User: The site on this helix-turn-helix domain protein from Bythopirellula mixes exposed hydrophobic side chains with polar and positively charged ones. How does a nanobody cover the greasy parts while satisfying the rest?

Target: MDIYSEDRITLNQLAKECSRNPSTIWRWHLNGVRGVKLETYVEGGCRFTSRQAHRRFQQRCTDAANGTSPQPKTSIQRERDIQRAEAELAEMGL

Starting nanobody: QVQLVESGGGLVQAGGSLTLSCVASGRTSSIKALGWFRQAPGKEREFVAAIEVSTGVTNYADSVKGRFTISRDDAKNTVYLQMNSLKPEETAVYYCAAFVSTPGGYSSEDDDYWGQGTQVTVSS

The two are predicted to dock like this:
């Protein structure tokens, strides 16, 4: 929901907790992995993330690896979105 | 391609200061962030500091905060690391890194470029 109210952690602290090189965590923020970026924010001139944001990143990466990622949307998801929009327009008589 | 060349390493007494420089060349417009890492013998490479190109936001390892300062000269494509109050445990090879733009979204392969490193030795 609101990353500013979540459990704040620095990118370097996240790297330590994941047993990863800090360059990997910076790459997650800057470039992402398969279109999934680690959510971050700036406070006091420093870049932060949250433990909850890291969990969301992990889930989205898992979805991408399994072919169920919300970004980019699959053809099936796009079709479902179109059908919802068409149903709303039909309800309005358009 | 991006090439990185570090300089400024050397031997310094504990409590002393050094300034490291890293000059970037090649496709420097693709660089999103520049940073410094270090590797002591028998240890894994660790983060020291980074600066984001577009925002100027900096981040430091806890162990160096307040003593080290990263800065960038836009006109020269150069990043600096000012190291003050150096400790013997900071003896390491210091590497410059550039984090560049990734075209398209499907590769998790490295977009990082690294220099050859510059040795910093802090004598007790």
């Amino acid at each position: 929901m609101d990353i500013y109210s979540e459990d704040r952690i620095t990118l370097n602290q996240l790297a330590k907790e994941c047993s990863r090189n800090p360059s990997t965590i910076w790459r997650w923020h800057l470039n992402g992995v398969r279109g999934v970026k680690l959510e971050t924010y700036v406070e006091g001139g420093c870049r932060f993330t949250s433990r909850q944001a890291h969990r969301r990143f992990q889930q989205r990466c898992t979805d991408a690896a399994n072919g169920t990622s919300p970004q980019p949307k699959t053809s099936i998801q796009r079709e479902r979105d179109i059908q919802r929009a068409e149903a709303e327009l039909a309800e309005m008589g358009l | 391609q991006v090439q990185l060349v570090e300089s400024g390493g050397g031997l310094v007494q504990a409590g002393g200061s050094l300034t490291l420089s890293c000059v970037a060349s090649g496709r420097t417009s693709s660089i999103k962030a520049l940073g410094w890492f270090r590797q002591a013998p028998g240890k894994e490479r660790e983060f020291v500091a980074a600066i984001e190109v577009s925002t100027g936001v900096t981040n430091y390892a806890d162990s160096v905060k307040g003593r080290f300062t990263i800065s960038r000269d836009d006109a020269k494509n150069t990043v600096y690391l000012q190291m003050n109050s150096l400790k013997p445990e900071e003896t390491a090879v210091y590497y410059c890194a550039a984090f560049v733009s990734t075209p398209g979204g499907y590769s998790s392969e490295d977009d990082d470029y690294w220099g050859q490193g510059t040795q910093v030795t802090v004598s007790s």

Advisor: Each edit tests that balance against the baseline, the best design so far, beginning with one that has no reliable pose. All structures and binding effects here are computed, not measured. Numbering is sequential along each chain, not an antibody scheme.

User: Do V to T at position 100 and D to I at 112, both in CDR3, strengthen or weaken the complex?

Advisor: They are predicted to strengthen it and become the baseline. A defined pose appears: T100's backbone hydrogen-bonds to target N31, and I112 rests against target S23 and R27. Isoleucine may suit arginine's hydrocarbon stem, but neither edit is tested alone.

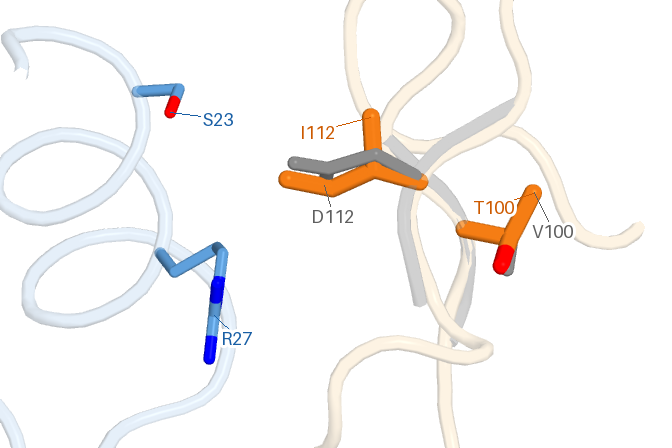
V to T at 100 and D to I at 112 near target S23 and R27, with the old binder overlaid on the new pose, old side chains gray, new ones orange and target residues blue. Each close-up shows one of several predicted models, with close polar atoms joined by dashes; the text follows the consensus of the predictions, so the two can differ.

User: Weaker or stronger with V to T at 57, in CDR2?

Advisor: Neither, by prediction, so the baseline stays. Threonine has nearly valine's shape and lies against the same target residues, V42, C46 and R47.

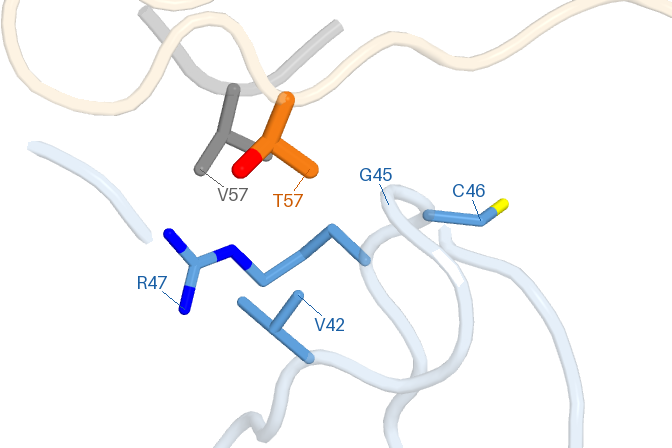
V to T at 57 beside target V42, G45, C46 and R47.

User: Do K to I at 32 in CDR1, T to V at 100 and S to Y at 107 weaken binding?

Advisor: No, predicted binding looks unaffected, and the baseline stands. I32 still touches target L30 but gives up lysine's hydrogen bonds to L30 and N31, along with its like-charge proximity to target K37. V100 keeps the backbone bond, and Y107 packs against target R27, E88 and E91, where serine made only glancing contacts. Gains and losses may cancel.

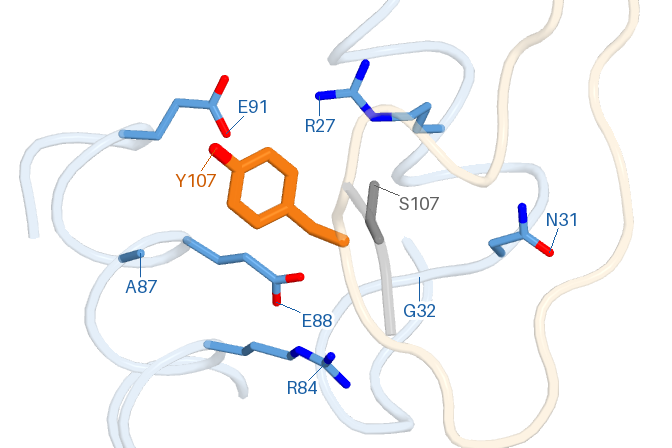
S to Y at 107 with target residues including R27, E88 and E91.

User: True or false: with A to M at 50, in CDR2, the binder no longer binds as well.

Advisor: False; it is predicted to bind better, and M50 is carried forward. Both residues contact target W26, but the longer, flexible methionine probably covers the ring more fully.

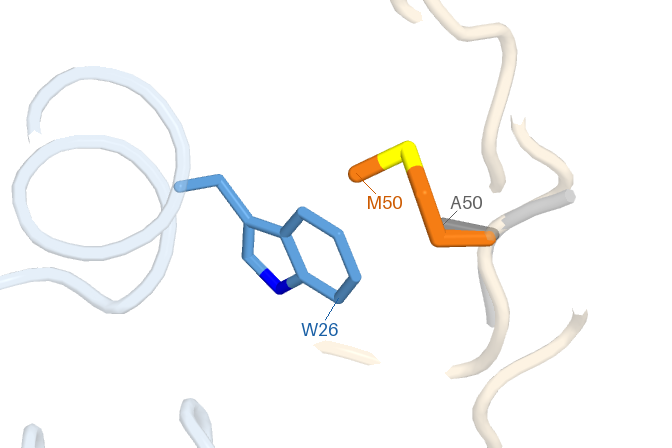
A to M at 50 beside target W26.

User: Do M to A at 50 and Y to H at 106 strengthen or weaken the complex?

Advisor: They weaken the modelled complex and are dropped. A50 still meets target W26 but undoes the previous gain, while H106 only grazes target R34, which tyrosine lay against. Histidine's share is unclear.

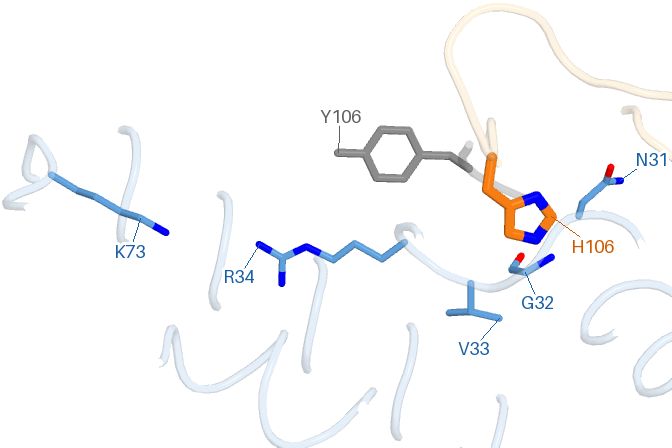
Y to H at 106 near target N31, G32, V33, R34 and K73.

User: Weaker or stronger with F to E at 99 and E to W at 109, in CDR3?

Advisor: Much weaker in the prediction, with no dependable pose, so both are discarded. F99 sat among target S23, W26, R27 and L30, whereas E109 only brushed R27. Burying a charge in that largely hydrophobic spot is the likelier culprit.

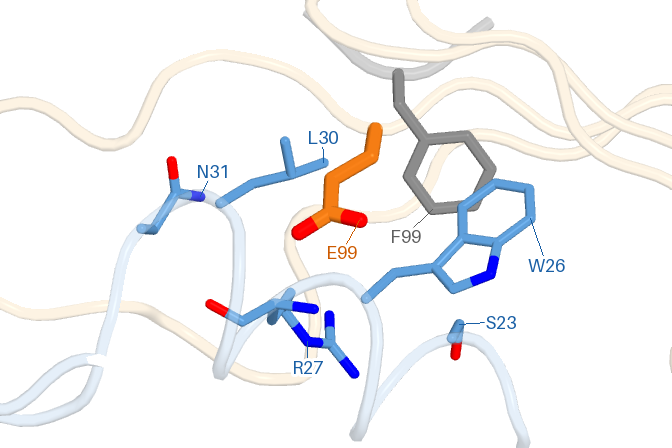
F to E at 99 among target S23, W26, R27, L30 and N31.

User: Does S to A at 101 weaken binding?

Advisor: No, computed binding is about the same, and the baseline stays. Either residue just skims target N31, so the hydroxyl seems dispensable.

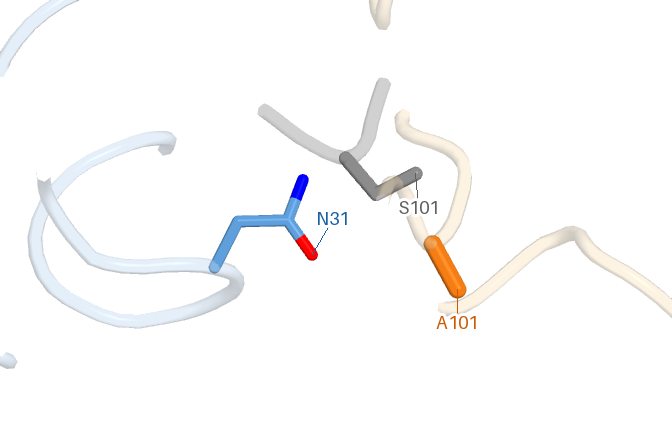
S to A at 101 beside target N31.

User: True or false: with A to L at 33, G to K at 105 and I to W at 112, the binder falls short of the baseline.

Advisor: True, it is predicted to bind less well, and is set aside. L33 adds target W26 to its L30 contact, but K105 loses glycine's light touch on the target and W112 loses R27. The pose shifts and, despite new contacts elsewhere, binder K32 lets go of target L30 and N31. Added bulk may displace the loops.

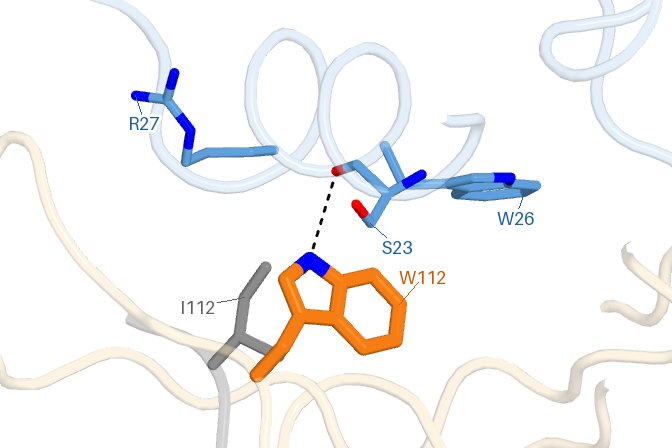
I to W at 112 near target S23, W26 and R27.

User: Do T to L at 58, S to M at 108 and D to N at 111 strengthen or weaken the complex?

Advisor: They greatly weaken the predicted complex, leaving no credible pose, and none is kept. T58 shared a backbone hydrogen bond with target G45, S108's backbone bonded to target R27, and D111 lay against R27 while bonding to N31. Losing negative charge beside arginine could hurt, as could disturbing those backbones.

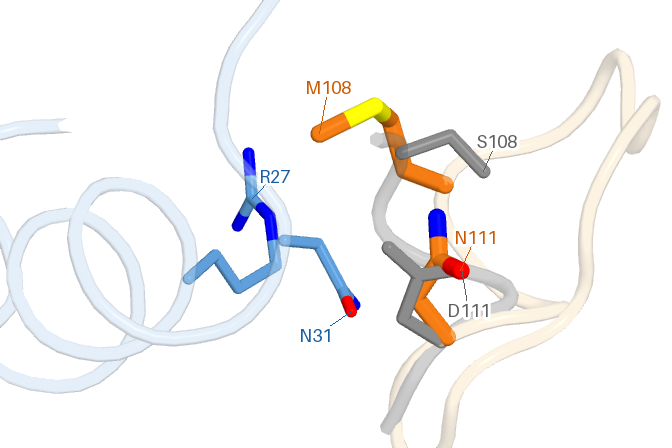
S to M at 108 and D to N at 111, overlaid on the earlier pose, near target R27 and N31.

User: Weaker or stronger with A to V at 33 and F to W at 99?

Advisor: Far weaker, as modelled; the pose becomes uncertain and the baseline stays. A33 touched target L30, as did F99 in its niche beside W26. Both replacements are hydrophobic but larger, suggesting crowding.

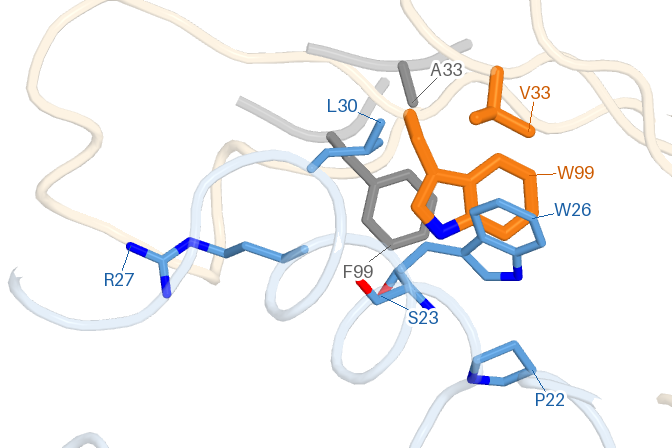
A to V at 33 and F to W at 99 near target P22, S23, W26, R27 and L30.

User: Do V to M at 57 and Y to L at 106 weaken binding?

Advisor: Yes, predicted binding falls sharply, so neither is kept. M57 retains target V42 but trades C46 and R47 for G45, and L106 loses target R34. A short, branched residue may fit this strand better, though the contacts hardly explain so large a drop.

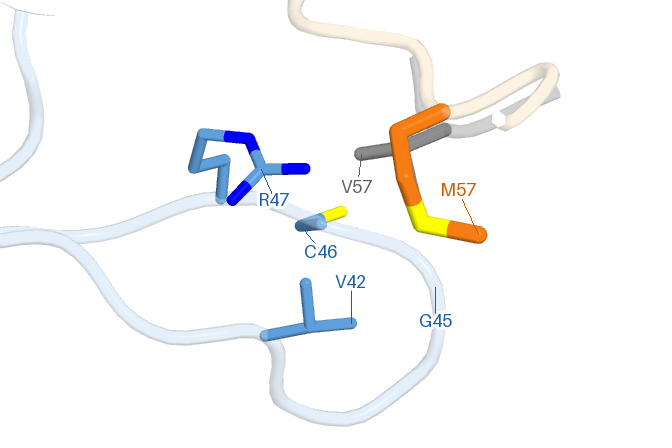
V to M at 57 beside target V42, G45, C46 and R47.

User: True or false: with M to F at 50 and S to T at 107, the binder no longer matches the baseline.

Advisor: True, its predicted binding is weaker, and the baseline holds. F50 still meets target W26 and T107 still grazes R27, but binder E52 stops packing against W26 and I112 against R27. A rigid ring may accommodate its neighbours less well than methionine.

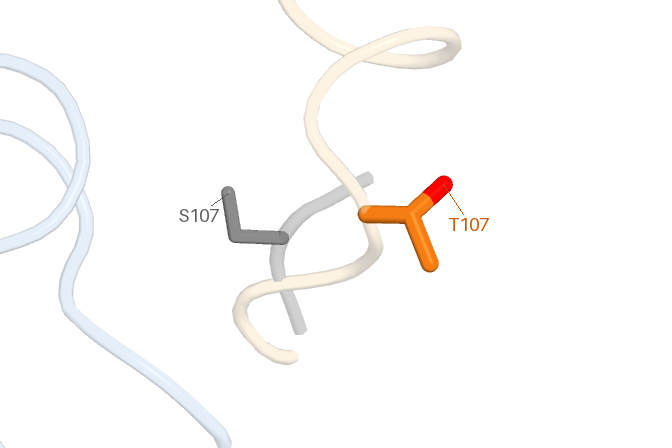
S to T at 107, with the old binder overlaid on the new pose and no target residue close enough to draw.

User: Do T to E at 55, in CDR2, and G to L at 104, in CDR3, strengthen or weaken the complex?

Advisor: They strengthen it in the prediction and join the baseline. E55 loses threonine's faint contact with target R47, and position 104 swaps a glancing touch on target R80 for one on G35. These contacts don't explain the gain.

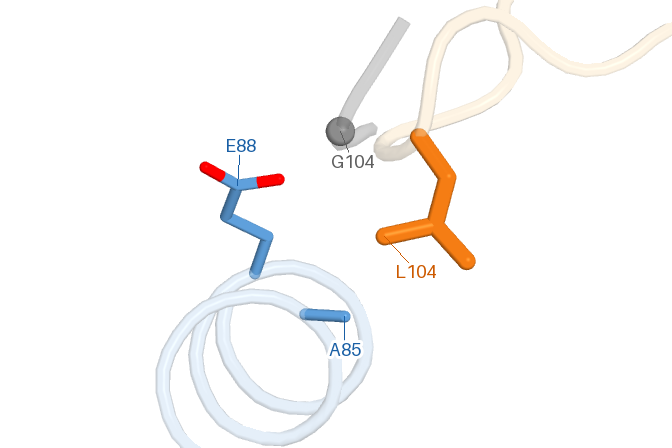
G to L at 104 near target A85 and E88.

User: Weaker or stronger with E to H at 52, P to K at 103 and Y to T at 106?

Advisor: Predicted to be much weaker, without a trustworthy pose, so all are dropped. E52 packed against target W26, hydrogen-bonded to H29 and formed a salt bridge with R47, which histidine cannot reproduce. P103 and Y106 were peripheral, making E52 the main suspect, though proline may also shape CDR3.

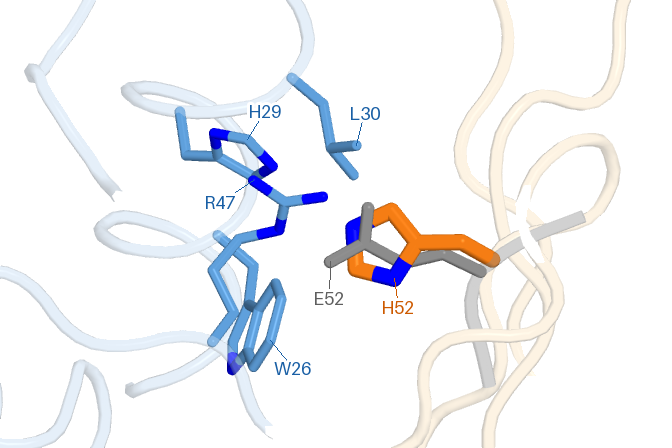
E to H at 52 among target W26, H29, L30 and R47.

User: Do S to Y at 101 and L to G at 104 weaken binding?

Advisor: Yes, by prediction, and the baseline stays. Before and after, these positions only skim target N31 and G35 respectively, so contacts offer no explanation. Leucine may steady the loop, or tyrosine may fit poorly.

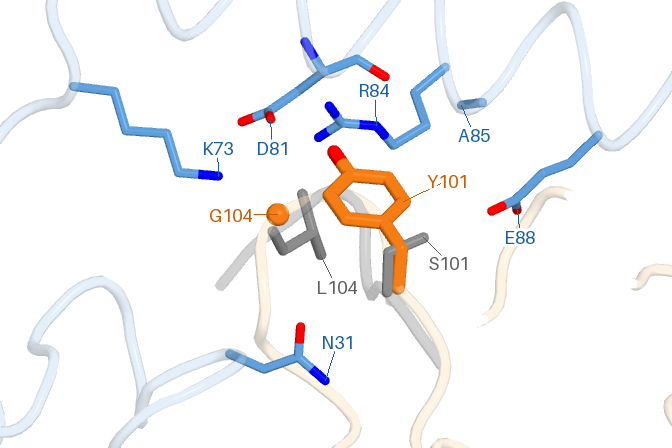
S to Y at 101 and L to G at 104, with the old binder overlaid on the new pose, near target residues including N31, A85 and E88.

User: True or false: with G to R at 56, V to T at 57 and Y to E at 106, the binder no longer binds as well.

Advisor: False; it is expected to bind better and becomes the baseline. The pose shifts, and T57 keeps target V42 and C46 while exchanging R47 for G45. R56, like glycine, makes no lasting contact, and E106 loses tyrosine's light touch on target G32 and R34. T57 alone was neutral earlier, so the charged edits or the combination may be responsible.

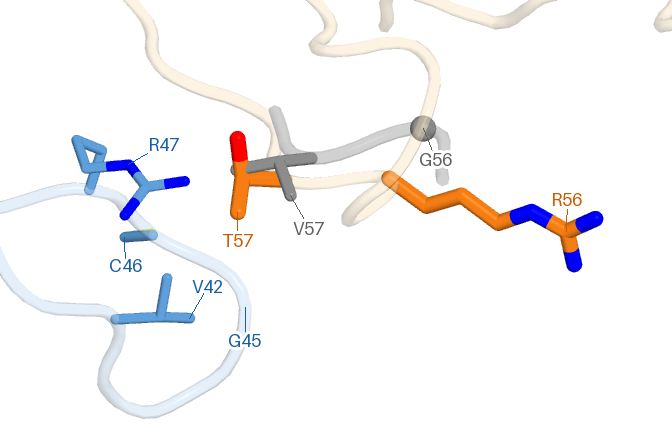
G to R at 56 and V to T at 57 near target V42, G45, C46 and R47.

User: Which design is best overall?

Advisor: That last one, which has a confident modelled interface and is predicted to bind far better than the start.

Final nanobody: QVQLVESGGGLVQAGGSLTLSCVASGRTSSIKALGWFRQAPGKEREFVAMIEVSERTTNYADSVKGRFTISRDDAKNTVYLQMNSLKPEETAVYYCAAFTSTPLGESSEDDIYWGQGTQVTVSS

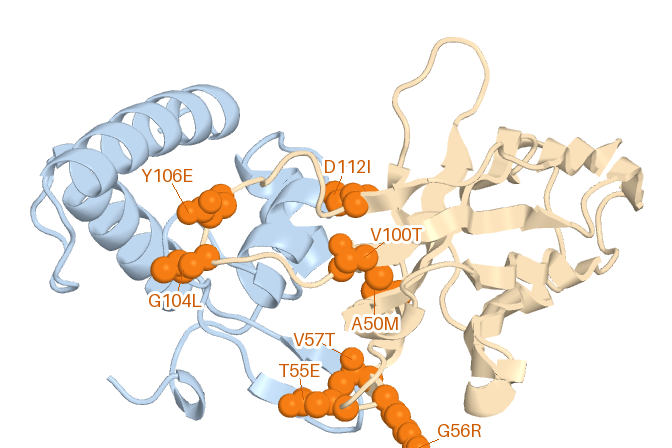
The final complex, with the target pale blue, the binder pale orange and side chains that differ from the start as orange spheres.

User: What does this target want from a binder?

Advisor: The predictions favor well-fitted hydrophobic cover around target W26, from binder F99, framework F47 and flexible M50, the clearest single gain. Binder F37 covers target S23, and I112 lies against R27.

Around that core they favor acidic partners for the target's arginines: binder E52 and, in the final pose, E55 for R47, and D111 for R27. Binder K32, D111 and the T100 backbone hydrogen-bond to target N31. Along the target strand, short, branched valine or threonine suits binder position 57, T58 pairs with target G45, and N59 bonds to the R47 backbone.

Avoid extra bulk at binder positions 33, 99 and 112, a charge at 99, phenylalanine at 50, methionine at 57, and removing the acids at 52 or 111. These cautions come from combined edits, so each remains an inference.